Client: My target is an antibiotic biosynthesis monooxygenase: MIARVWRGWTEPADADEYEAFVTETVFPDAKHEIADLESFEVLRRDAGGEVEFVTIARFASWDGVEAFAGEDHETAHVPDRAEELLARYEETVAHYEVRS

My starting design is a 66-residue minibinder: SMWELYRRLPPEKQAHFLRLLARAQHYRQLAREAAGGDPELAAEYERRERKAIRRMAIELAIHAPQ

The predicted pose of the binder on its target:
């Protein structure tokens, strides 16, 4: 099991729209299309002048990760809609082996 | 200068930077068009312009090595 973890930040005015986009479109579509995508979580923290989002996607295999993110899976390839809503984001994506 | 840093970007990041510039210019124009009749809308477009400009600066800081 592989966890793919990524952070992005929105201005407060964009936070609800970004949350809806990732929770209702990005990950549900990916879960429908990619059998190896087992689960996802979207975490939110309102802090100061930005809203922080952490996305956690769990894949059964590296094949699932590559189906979701392509061969260059450590570089963040941000969809156009997310680019419009995010104020900033991590340029790379961390992957972890799940031990529990 | 901004343009010296731009020239150091990889080609795909140059393209991204120019898209951000075009987005900023678009929102500036929309803000000007709204300013005479809808100040809340003008202020929202100004916010979007500033966000695009800030994104351009971040791209240079991260991806334009010395």

What is the site like?

Consultant: It is largely acidic. The target offers Ala13, Asp14, Glu83, Glu84 and Leu85 in helices, Ala87, Arg88 and Tyr89 in strands, and Glu11, Leu86 and Glu91 in loops. The binder meets it with helices 2 and 3. All structures and effects on binding here are computed, not measured.

Client: Binder Arg47, in helix 3, forms salt bridges with target Glu11 and Asp14. Would you expect R47Q to loosen the hold?

Consultant: Yes, the predicted hold is far looser, with no reliable bound arrangement. Neutral glutamine probably cannot replace those charge pairs. The starting design remains the current lead.

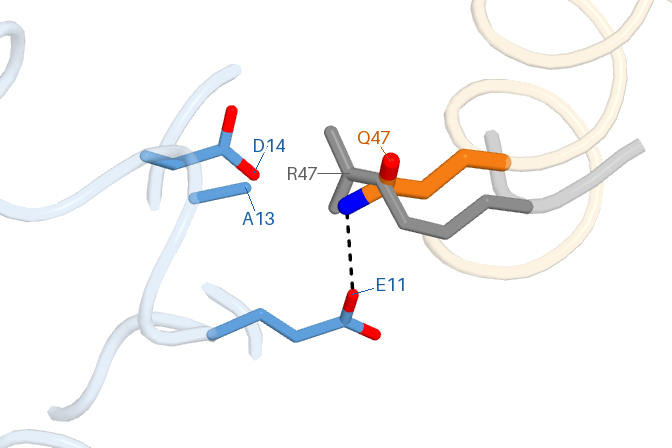
R47Q beside target Glu11, Ala13 and Asp14, with the old side chain gray, the new one orange and target residues blue. Throughout, dashed lines are the polar contacts of just the one model drawn; a bond that most other predictions lack is treated as absent in the text.

Client: Binder Ala42, in helix 3, has no lasting target contact. Does A42F weaken or strengthen the grip?

Consultant: It strengthens the predicted grip. Phenylalanine makes no lasting contact either, so the contacts don't explain the gain. This variant becomes the current lead.

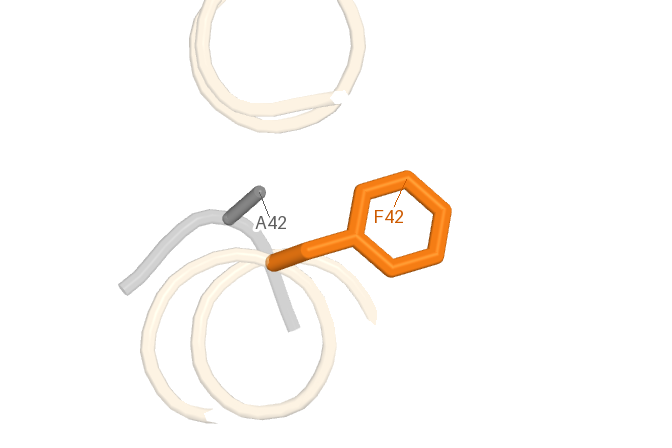
A42F, with no target residue close enough to draw.

Client: Binder Lys51, in helix 3, rests against target Glu11, pairs with Asp14 and hydrogen-bonds to the Glu84 backbone. Is it true that K51Y binds more poorly than the current lead?

Consultant: Yes, far more poorly in the prediction, which leaves the binder's placement uncertain. Tyrosine lacks the charged tip that likely suits these acids and backbone oxygens.

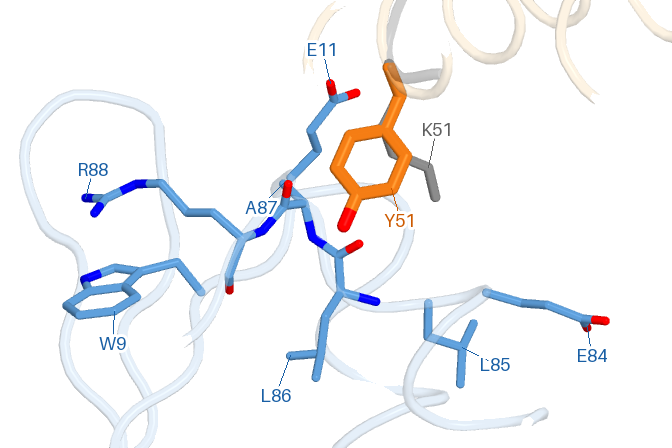
K51Y laid onto the earlier design's pose, with target Trp9, Glu11 and Glu84 through Arg88.

Client: Binder Ala15, in helix 2, makes no persistent target contact. Is A15E a gain, a loss or neutral?

Consultant: A large predicted loss, with no convincing complex. Extra negative charge may be unwelcome facing an acidic site, but no contact establishes that.

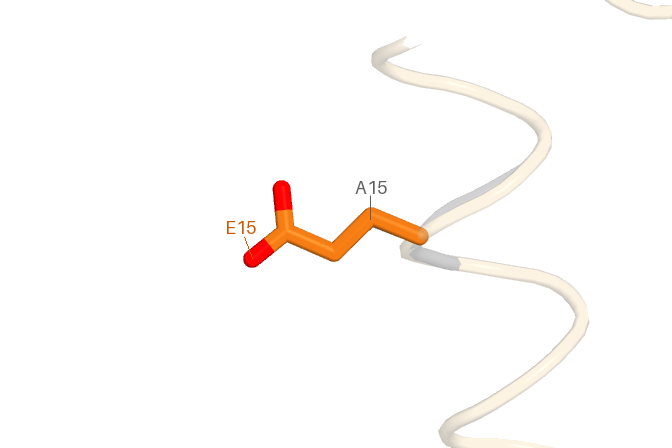
A15E laid onto the earlier design's pose, with no target residue near enough to show.

Client: Binder Glu59, in helix 3, sits near the like charge of target Glu91. Would you expect E59Y to loosen the hold?

Consultant: Yes, the modelled hold loosens. Tyr59 finds no stable partner. Binder Arg23 now leans on target Glu83, but binder His63 loses its packing against Glu91, which may outweigh any relief from repulsion.

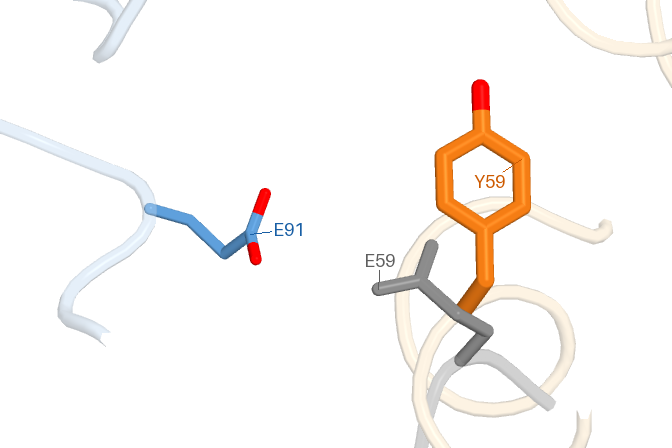
E59Y beside target Glu91.

Client: Binder Ile58, in helix 3, lies against target Arg88. Does I58K weaken or strengthen the grip?

Consultant: It weakens the computed grip. Lysine puts a positive charge beside Arg88, probably trading packing for repulsion, and binder His63 loses its hydrogen bond to target Glu91.

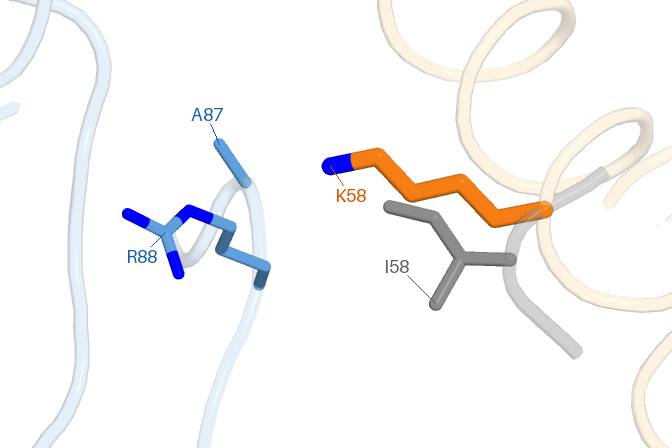
I58K beside target Ala87 and Arg88.

Client: Binder Leu20, in helix 2, only grazes target Glu83. Does L20Y bind more poorly, as my colleague thinks?

Consultant: Yes, predicted binding is far poorer. Tyrosine presses against Glu83 and hydrogen-bonds to it, but binder His16 loses its own bond there, and binder Lys51 no longer rests on target Glu11. The larger ring seems to displace existing contacts.

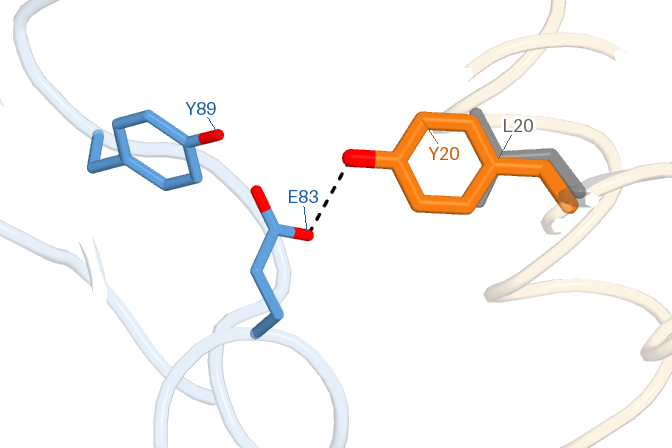
L20Y beside target Glu83 and Tyr89.

Client: Binder His16, in helix 2, hydrogen-bonds to target Glu83. Label H16W as gain, loss or neutral.

Consultant: A predicted loss. Tryptophan lies against Glu83 without that bond, suggesting that bulk is no substitute for the polar contact.

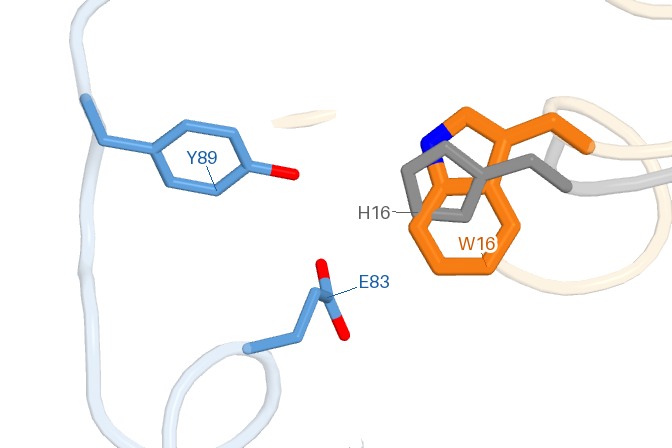
H16W beside target Glu83 and Tyr89.

Client: Binder Glu40, in helix 3, has no regular partner on the target. Would you expect E40V to loosen the hold?

Consultant: No, the predicted hold is about the same. Valine finds no partner either, which probably explains why. The mutation is not kept.

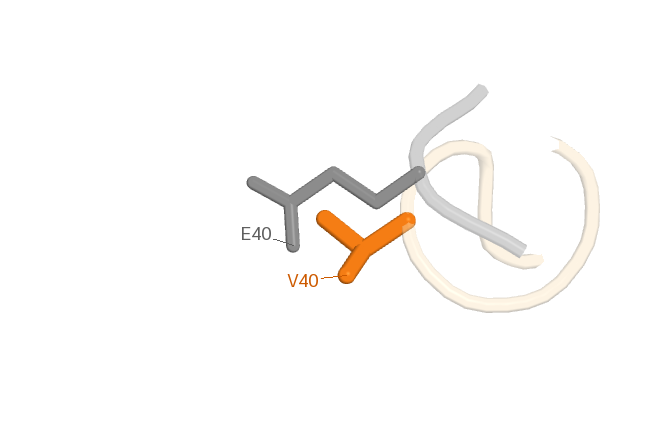
E40V, with no target residue close enough to draw.

Client: Back to binder Lys51, which touches target Glu11, Asp14 and the Glu84 backbone. Does K51I weaken or strengthen the grip?

Consultant: It greatly weakens the predicted grip, and no dependable binding position emerges. Isoleucine fares like tyrosine, which points to a need for lysine's charge and reach.

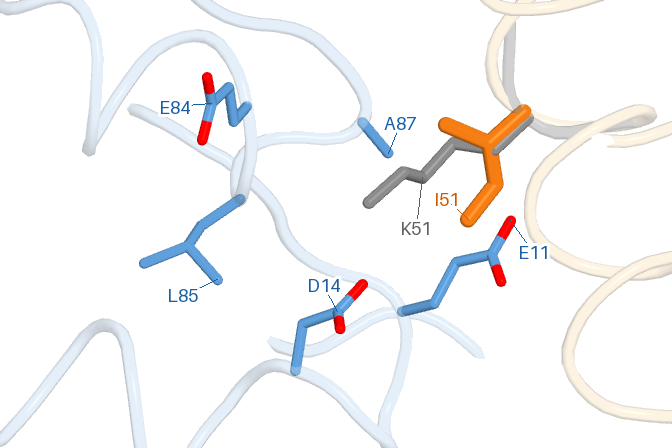
K51I laid onto the earlier design's pose, with target Glu11, Asp14, Glu84, Leu85 and Ala87.

Client: Take binder His16 again, with its hydrogen bond to target Glu83. Is it true that H16R binds more poorly?

Consultant: Yes, in the prediction. Arginine forms salt bridges with target Glu83 and Glu91, but hydrogen bonds vanish from binder Arg55 to target Tyr89 and from binder His63 to target Glu91. Given tryptophan's result too, compact histidine may simply fit better.

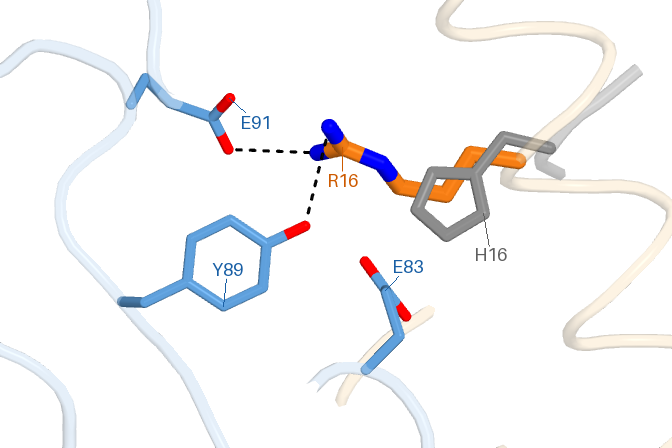
H16R beside target Glu83, Tyr89 and Glu91.

Client: Binder Arg23, in helix 2, forms a salt bridge with target Glu83 and rests on Glu84. Is R23H a gain, a loss or neutral?

Consultant: A large computed loss, leaving the binding geometry in doubt. Histidine is shorter and mostly uncharged, so it probably cannot sustain the bridge.

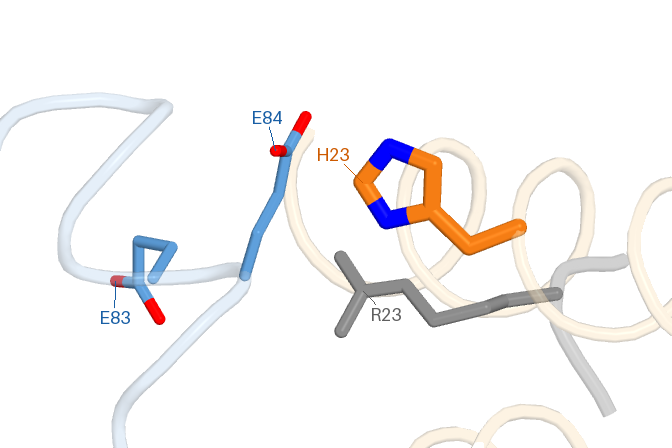
R23H beside target Glu83 and Glu84.

Client: Binder Leu21, in helix 2, doesn't consistently touch the target. Would you expect L21N to loosen the hold?

Consultant: No, the predicted hold tightens. Asparagine makes no consistent contact either, so the cause is unclear. L21N joins A42F in the current lead.

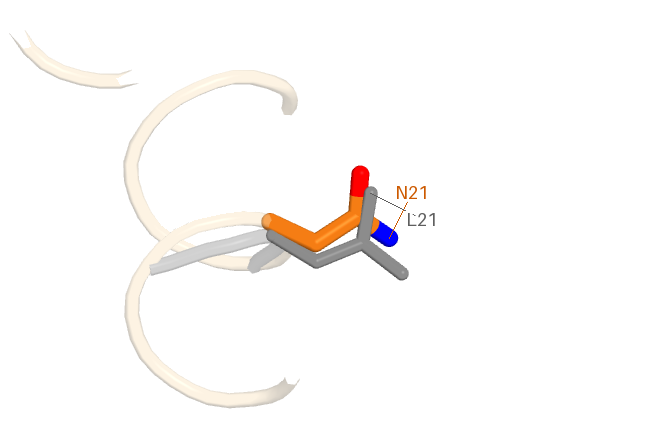
L21N, with no target residue near enough to show.

Client: Binder Ile62, in helix 3, nestles against target Glu91. Does I62F weaken or strengthen the grip?

Consultant: It sharply weakens the modelled grip. Phenylalanine loses that contact, and binder Arg55 loses a hydrogen bond to the target's Glu83 backbone. The ring is perhaps the wrong shape here.

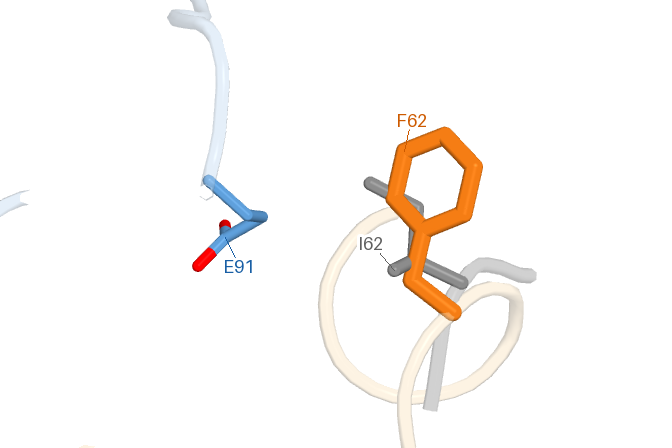
I62F beside target Glu91.

Client: Binder Phe42 has no lasting target contact. Does F42L bind more poorly, as my colleague suspects?

Consultant: No, predicted binding is comparable. Leucine has no lasting contact either, though binder Arg55 loses its bond to the target's Glu83 backbone. Either large hydrophobic residue may serve, but the current lead keeps Phe42.

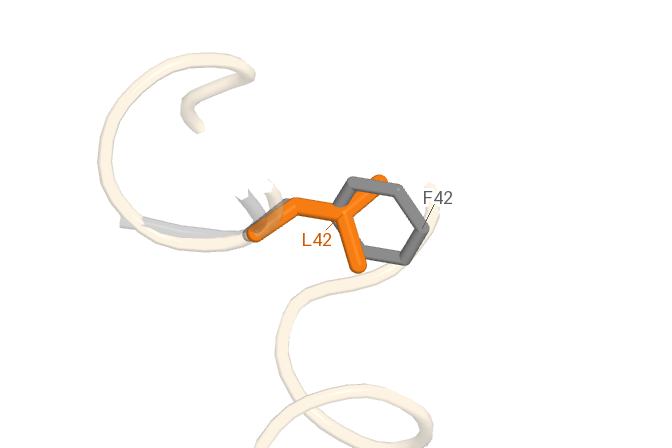
F42L, with no target residue close enough to draw.

Client: Binder Arg55, in helix 3, forms a salt bridge with target Glu83, hydrogen-bonds to its backbone and lies against Ala87. Label R55K as gain, loss or neutral.

Consultant: A large predicted gain. Lysine keeps those contacts and adds a hydrogen bond to the target's Leu86 backbone. Binder His16 now also nestles against target Glu83, and binder Glu59 is no longer close to target Glu91. The smaller charged tip likely fits better among the backbone oxygens. R55K is kept.

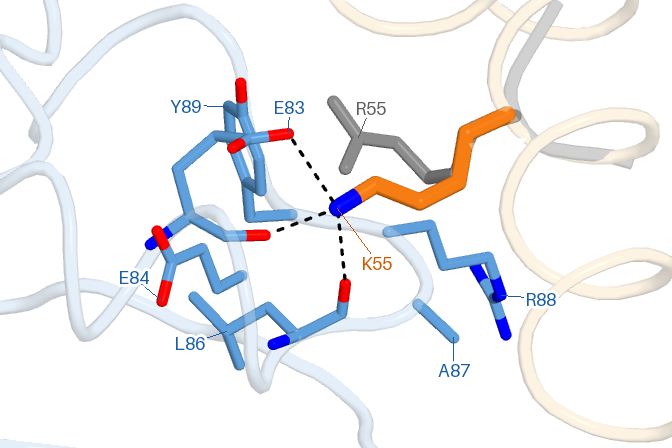
R55K beside target Glu83, Glu84 and Leu86 through Tyr89.

Client: Which design is best overall?

Consultant: A42F/L21N/R55K, which has a confidently modelled interface and is predicted to bind far better than the start: SMWELYRRLPPEKQAHFLRLNARAQHYRQLAREAAGGDPELFAEYERRERKAIRKMAIELAIHAPQ

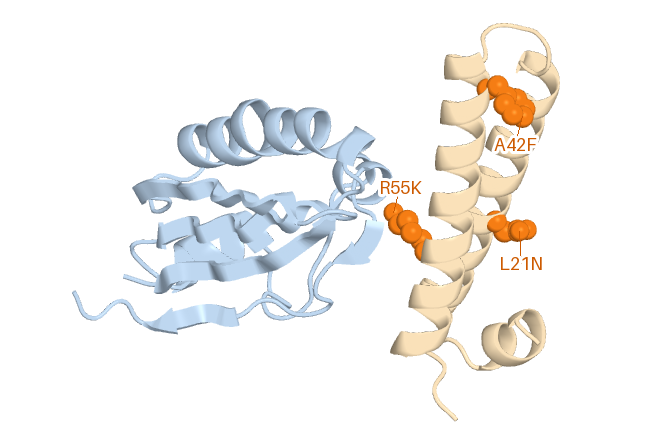
The final complex, with the target pale blue, the binder pale orange and the A42F/L21N/R55K side chains as orange spheres.

Client: So what does this target want from a binder?

Consultant: The predictions favor precisely placed positive charges. Binder Arg47 and Lys51 pair with the target's Glu11 and Asp14 patch, and binder Arg23 and Lys55 with target Glu83, with lysine preferred over arginine at 55. Binder Lys13 and Arg54 bridge to target Glu91 and Glu11 respectively, and binder His63 bonds to Glu91, though no variant tests those positions.

They also favor compact histidine at binder position 16, leucine at 20 and isoleucine at 58 and 62. Away from the contacts, asparagine at 21 and phenylalanine or leucine at 42 do well, for unclear reasons.

They disfavor removing the binder's charges at 23, 47 or 51, placing large aromatic rings at 16, 20, 59 or 62, adding an acid at 15, and setting a positive charge beside target Arg88. Even a new salt bridge can come with weaker predicted binding when existing contacts are lost.